The target was a cupin type-2 domain-containing protein from Cyanophyceae.

Target sequence: MDNGRIFNLEKIARFSEQAATVTPVIETEDSSIAVWAVRPQQVVQPHSHPDGQDTWVMLQGTLTYYLGDGHSQILQEGEVAIAKRNEVHGAINHSQENAIFVSIYSAPSIGYQKESA

Starting binder sequence: MEEREPTEEERRLAEVVAGDLYFGALRFALENGEDEEEAQEAAREVVKAFYKLGPIGKTKKELLKRFFKELSKNPRIDERLKKYLPKLYEAFR

This is the structural model for those sequences.
Amino acid sequence: MDNGRIFNLEKIARFSEQAATVTPVIETEDSSIAVWAVRPQQVVQPHSHPDGQDTWVMLQGTLTYYLGDGHSQILQEGEVAIAKRNEVHGAINHSQENAIFVSIYSAPSIGYQKESA
Amino acid sequence: MEEREPTEEERRLAEVVAGDLYFGALRFALENGEDEEEAQEAAREVVKAFYKLGPIGKTKKELLKRFFKELSKNPRIDERLKKYLPKLYEAFR
């Protein structure tokens, strides 16, 4: 029985043939957690969060992480990427393998601000 | 000379440059008034063109310089790429 405290992210993660997929894991008063599944060539659209930091923990595979400043950097298994409040970030899977990361948002409900005006 | 397989480091560098090109093209397409799907397609086309060159190199600057040089020679360059090439070149100079 699920006790609401321990989650298997590999069982929760869901891949789509069409787009990178985010699946909610849990939302609390202090944070929200979701798992992302990203097939080769799929994109996590550039965005920012007005109310908290978004912490990505790379669980499987490799992503090209967009830092929001015109530059990208490899994010690979075992690494953590931080987008502080209002920092634009995103990713693309330019590898040939599936990628999974967990997103931990330091606020109770994640809001998205898409990259643009 | 025959093409060779890139090393892990060379592949990772190409992935970083491809990311820069993707998100740069996406940004400029959105700023130019294209919708998300059109902007994503333009960005994918830029990255496709980049990978057709077999991007093996030692630095981001080297790869970007080669990419823009080869695209400027191509008489059949996609009109969307022509539109964004100056901005991409300026962003990564």
């Amino acid at each position: 029985m699920d006790n609401g405290r321990i989650f298997n992210l590999e069982k929760i993660a869901r891949f789509s043939e069409q787009a990178a997929t985010v699946t909610p894991v849990i939302e609390t008063e202090d944070s929200s957690i979701a798992v992302w599944a990203v097939r080769p060539q799929q994109v996590v659209q550039p965005h920012s969060h007005p109310d908290g930091q978004d912490t990505w923990v790379m669980l499987q595979g490799t992503l090209t992480y967009y830092l929001g400043d015109g530059h990208s950097q490899i994010l690979q298994e075992g690494e953590v990427a931080i987008a502080k409040r209002n920092e634009v970030h995103g990713a693309i899977n330019h590898s040939q393998e599936n990628a999974i990361f967990v997103s931990i948002y330091s606020a109770p409900s994640i809001g998205y601000q898409k990259e643009s005006a | 000379m025959e093409e060779r397989e890139p090393t892990e480091e060379e592949r990772r560098l190409a992935e970083v440059v491809a990311g820069d090109l993707y998100f740069g093209a996406l940004r400029f397409a959105l700023e130019n008034g294209e919708d998300e799907e059109e902007a994503q397609e333009a960005a994918r086309e830029v990255v496709k063109a980049f990978y057709k060159l077999g991007p093996i190199g030692k630095t981001k600057k080297e790869l970007l310089k080669r990419f823009f040089k080869e695209l400027s020679k191509n008489p059949r360059i996609d009109e969307r790429l022509k539109k964004y090439l100056p901005k991409l070149y300026e962003a990564f100079r």

All structures and outcomes here were computed, and none was confirmed by experiment.

The first variant modeled was E15Q with Y51F, and it appeared to enhance binding over the starting design. In binder helix 1, Q15 stayed against target H94 but lacked the backbone hydrogen bond E15 had made to target T64. In helix 2, Y51 had only grazed that histidine, whereas F51 rested against it. Shedding a charge and a hydroxyl may have suited this patch, though neither change was tested alone. This variant became the incumbent, the best design so far and the base for further changes.

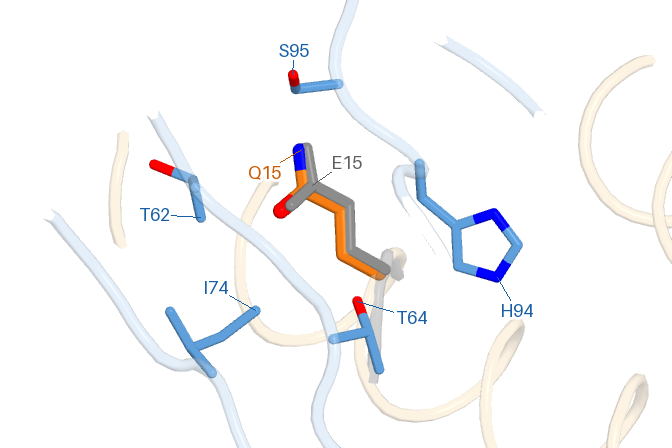
E15Q near target T64, H94 and S95, with the old side chain in gray, the new one in orange and target residues in blue. Only one of the repeated predictions is pictured each time, with dashes for its possible hydrogen bonds; a bond that most other predictions lack is treated as absent in the text.

The F23P, F51Y variant looked like a much worse binder than the incumbent in the prediction. F23, in helix 1, had nestled among target V43, P46, Y66, A91 and I92, and proline reached only Y66. The restored Y51 hydrogen-bonded to target H94, but this probably could not offset a vacated hydrophobic pocket and a proline straining the helix.

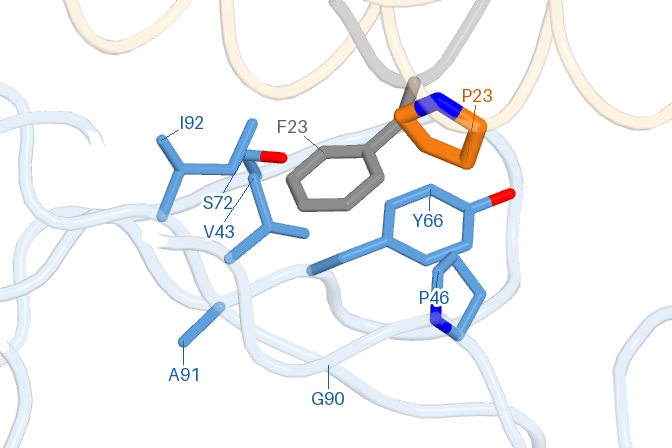
F23P among target V43, P46, Y66, A91 and I92.

Introducing R12Q and Y22Q gave looser predicted binding. In helix 1, Q12 preserved the arginine's contact with target I74 and its hydrogen bond to target Q76. Y22 had covered target V43 and I92, while Q22 met only I92, and binder F23 also lost V43. Thinner cover of this nonpolar patch was a plausible cause.

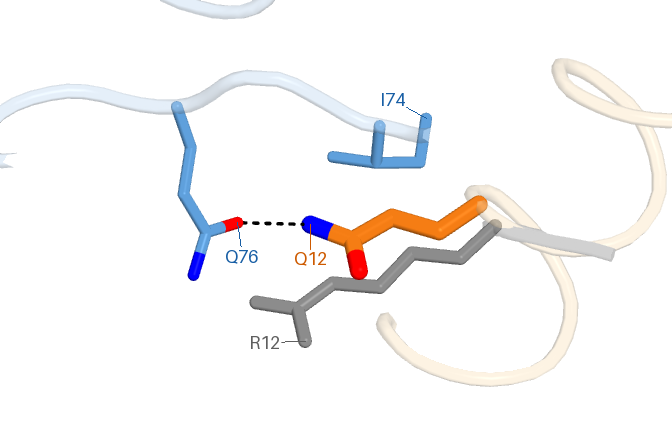
R12Q beside target I74 and Q76.

Applied to the incumbent, F23Y with V47L was computed to disfavor binding strongly. The variant could not be placed reliably on the target, so its contacts were unknown. The added hydroxyl may have fitted poorly in the pocket around F23, or leucine may have crowded the spot where V47, in helix 2, had met target H94.

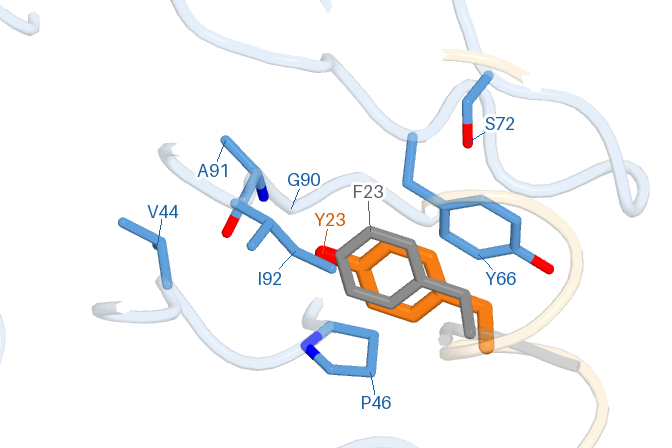
F23Y near target P46, Y66, A91 and I92.

When V16E and K60F were modeled, they appeared to impair binding severely. V16, in helix 1, had leaned on target I74. Glutamate kept that contact, hydrogen-bonded to the same residue's backbone and reached target Q73. In helix 3, K60 had brushed target H71 and S72, while F60 made no lasting contact. Binder G19 also lost its backbone hydrogen bond to target H94. The contacts did not clearly explain so large a drop, though a charge beside isoleucine may have been costly.

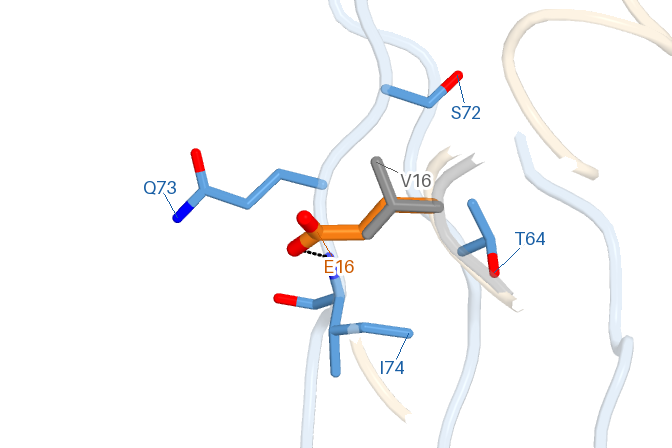
V16E next to target Q73 and I74.

The V16A, F23W variant was predicted to be a far worse binder than the incumbent, and its position on the target was uncertain. Alanine offered less surface to target I74 than valine had, and tryptophan may have been too bulky for the pocket beside target Y66.

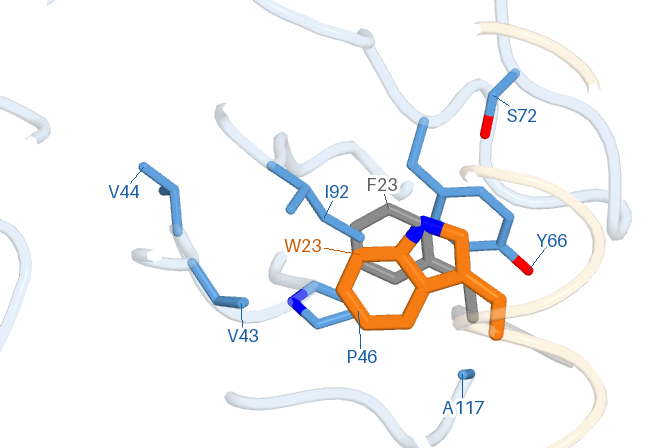
F23W near target V43, P46, Y66 and I92.

With A49F and L71S introduced, predicted binding was tighter. Neither position, in helices 2 and 3 respectively, touched the target consistently before or after. Elsewhere, binder E36 settled against target Q45 and hydrogen-bonded to it, while binder G19 lost its backbone bond to target H94. The changes may have adjusted how the binder's helices sat together, but the contacts did not establish this. The variant became the new incumbent.

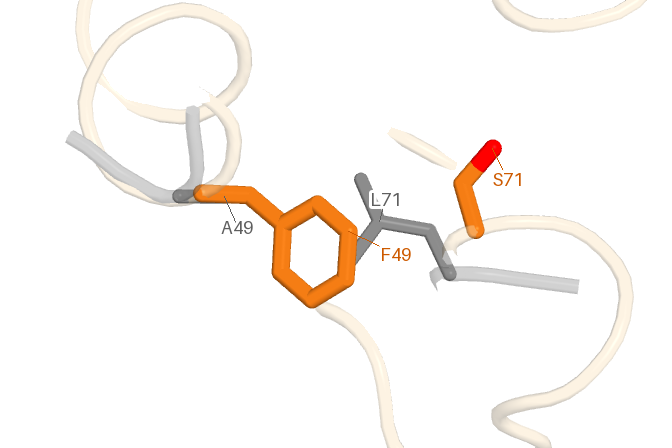
A49F and L71S, with no target residue near enough to be drawn.

On this incumbent, Q15H with Y22L strongly disfavored binding in the model. H15 touched target H94 and S95 but lacked the backbone hydrogen bond to target T64 that Q15 made in the incumbent. Like glutamine before it, L22 reached target I92 but not V43, suggesting that hydrophobicity could not replace the span of the tyrosine ring. Binder L26 also parted from target P46, and binder E36 from target Q45.

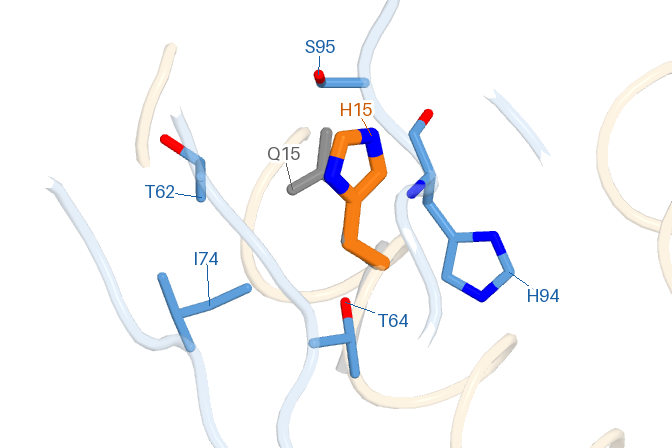
Q15H near target T64, H94 and S95.

The next variant modeled, A18N with F51S, appeared to impair binding greatly. N18, in helix 1, lay against target H94 as alanine had, but S51 gave up the phenylalanine's contact with it. Binder V16 lost target Q73, and binder E36 lost target Q45. Surrounding the histidine with more polar side chains may have loosened the wider interface.

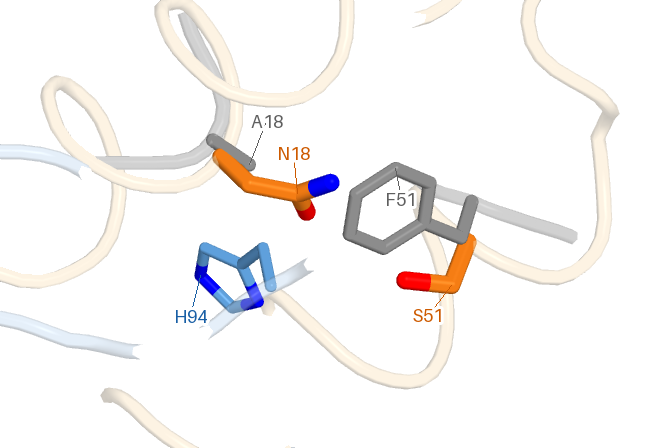
A18N and F51S around target H94.

The L26F, F51A variant looked like a worse binder than the incumbent, as computed. In helix 1, F26 retained the leucine's contact with target P46 and added target Q45. A51, however, no longer reached target H94, a loss that may have outweighed any benefit from the new ring.

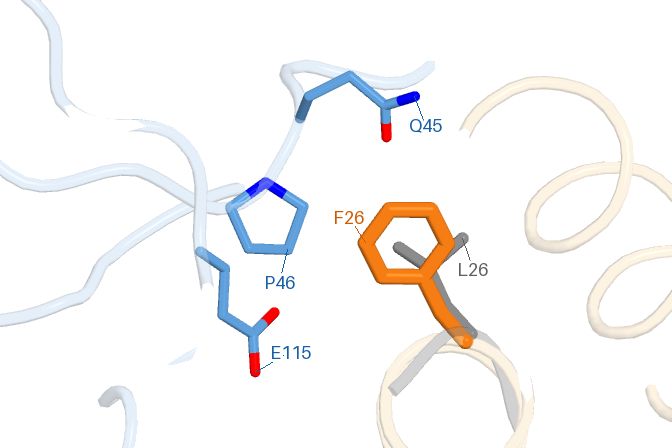
L26F beside target Q45, P46 and E115.

Bringing in A18P and Y22H led to much looser predicted binding. P18 still met target H94, but proline probably distorted helix 1, along which several contacts shifted: R12 lost its hydrogen bond to target Q76, and D20 left target H71. H22 touched target I92 and, like the other replacements for tyrosine, missed V43.

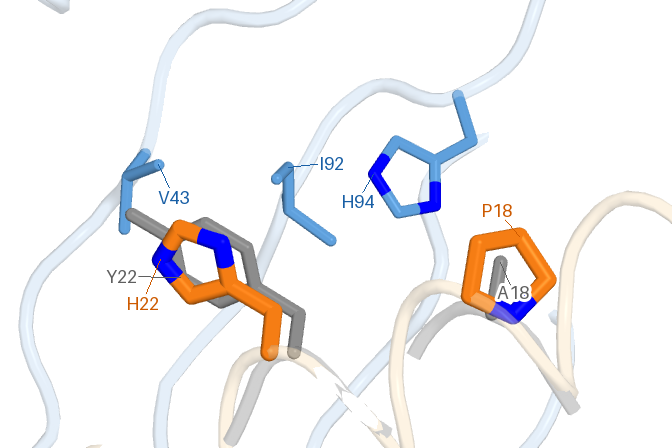
Y22H and A18P with target V43, I92 and H94.

Applied together, D20Q and L30N were predicted to disfavor binding heavily. D20, in helix 1, had lain against target H71 and hydrogen-bonded to both the backbone and side chain of target S72. The longer, neutral Q20 only skimmed target G70 and S72. L30 had grazed target Q45, whereas N30 hydrogen-bonded to target S116, and binder R27 gained a salt bridge to target D69. These additions apparently did not replace the aspartate's anchoring.

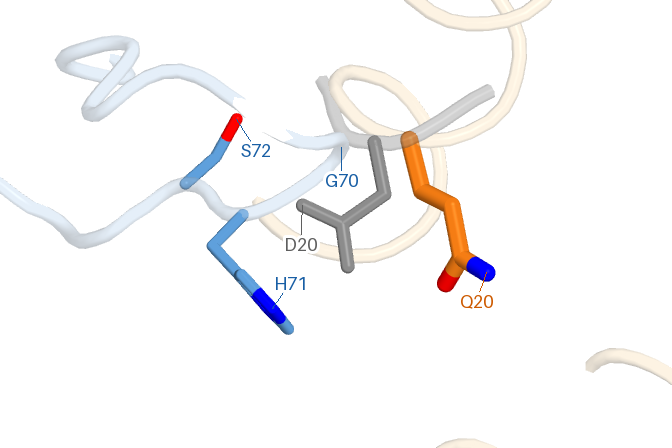
D20Q near target G70, H71 and S72.

Modeled next were R12I and E36T, which appeared to impair binding. I12 kept the contact with target I74, but its nonpolar side chain could not hydrogen-bond to target Q76. In helix 2, the shorter T36 lost the glutamate's hold on target Q45. Either missing polar link could have contributed.

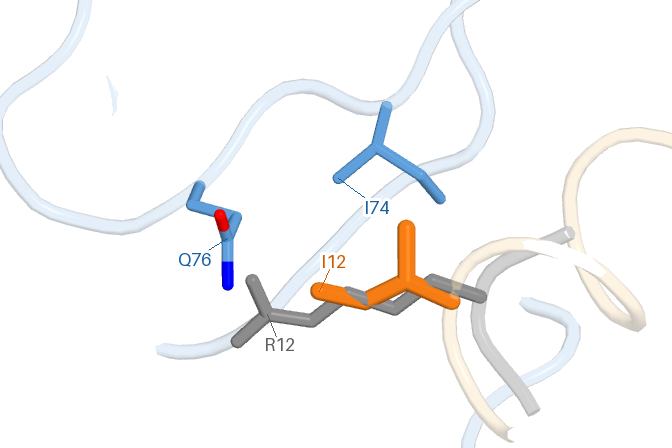
R12I beside target I74 and Q76.

The A18M, F23E variant was expected to bind far worse than the incumbent, and no dependable placement emerged. Glutamate would have put a charge into the largely nonpolar pocket that F23 had filled, and methionine would have needed more room than alanine beside target H94.

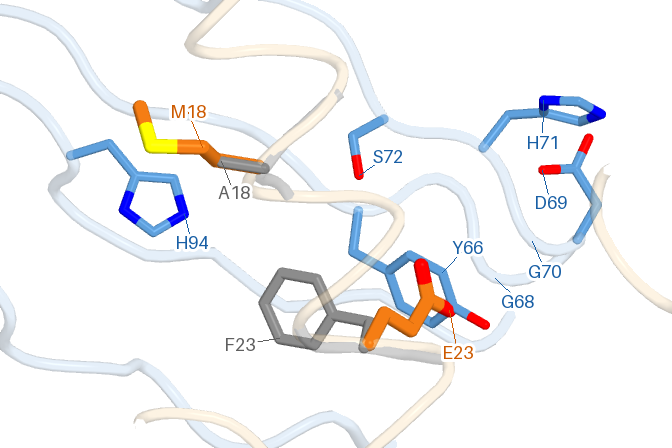
F23E and A18M laid onto the earlier design's pose, near target Y66, S72 and H94.

Introducing G19Y and E36N produced much looser predicted binding, again without a trustworthy pose. G19, in helix 1, had sat close to target T64, S72, I92 and H94, where there was probably no space for a tyrosine. The shorter N36 may also have fallen short of target Q45.

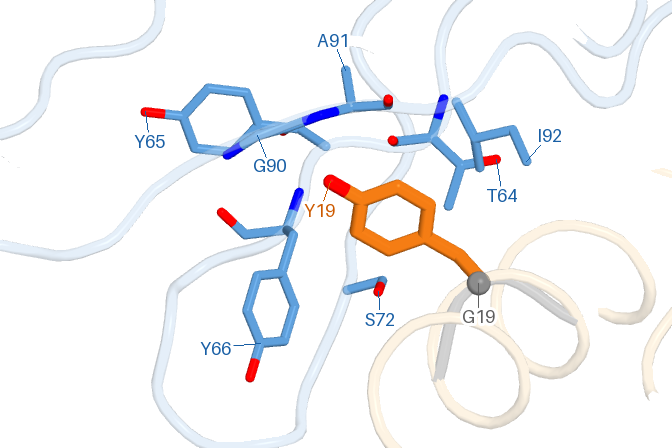
G19Y laid onto the earlier design's pose, among target T64, Y66, S72 and I92.

Made on the incumbent, F51T with F92Q disfavored binding in the prediction. Like serine and alanine, T51 failed to hold target H94, which again suggested a need for a large side chain there. In helix 4, F92 had only lightly touched target G70, and Q92 made no lasting contact.

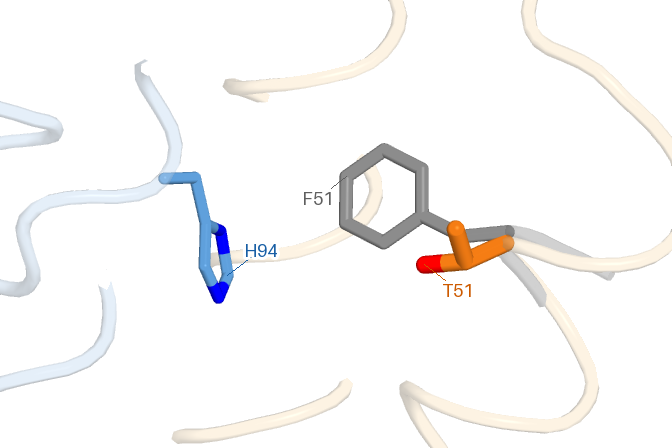
F51T near target H94.

The best design overall carried E15Q, A49F, Y51F and L71S. It was predicted to bind far better than the starting design, with a confidently modeled interface.

Final binder sequence: MEEREPTEEERRLAQVVAGDLYFGALRFALENGEDEEEAQEAAREVVKFFFKLGPIGKTKKELLKRFFKESSKNPRIDERLKKYLPKLYEAFR

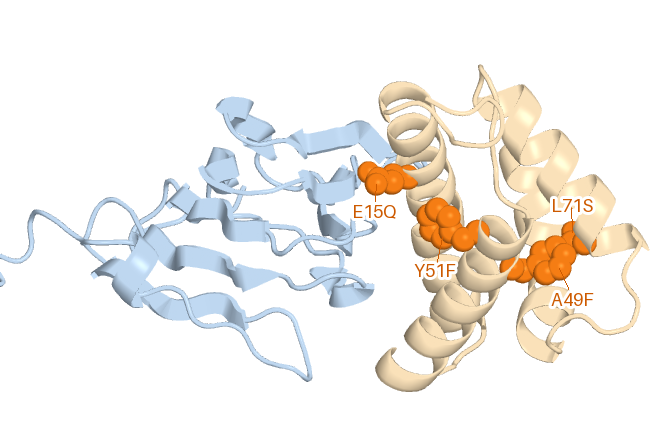
The final complex, with the target in pale blue, the binder in pale orange and the side chains that differ from the start as orange spheres.

Because changes came in pairs, the preferences at single positions remained inferences. The predictions favored an interface carried by helix 1, with F23 filling the pocket of target V43, P46, Y66, A91 and I92, Y22 spanning target V43 and I92, and nonpolar V16 and L26 against target I74 and P46 respectively. Around target H94, they favored neutral Q15, small A18, compact V47 and aromatic F51. The preferred polar links ran from the short, acidic D20 to target S72, from R12 to target Q76, and from E36 and Q40 to target Q45. Away from the interface, F49 and S71 were favored as a pair.

The predictions argued against replacing F23 with a charged, more polar or bulkier residue, placing proline within helix 1, or adding bulk at G19. They also disfavored charge at binder position 16, smaller side chains at 22, 36 or 51, and trading the hydrogen bonds of D20 for peripheral contacts.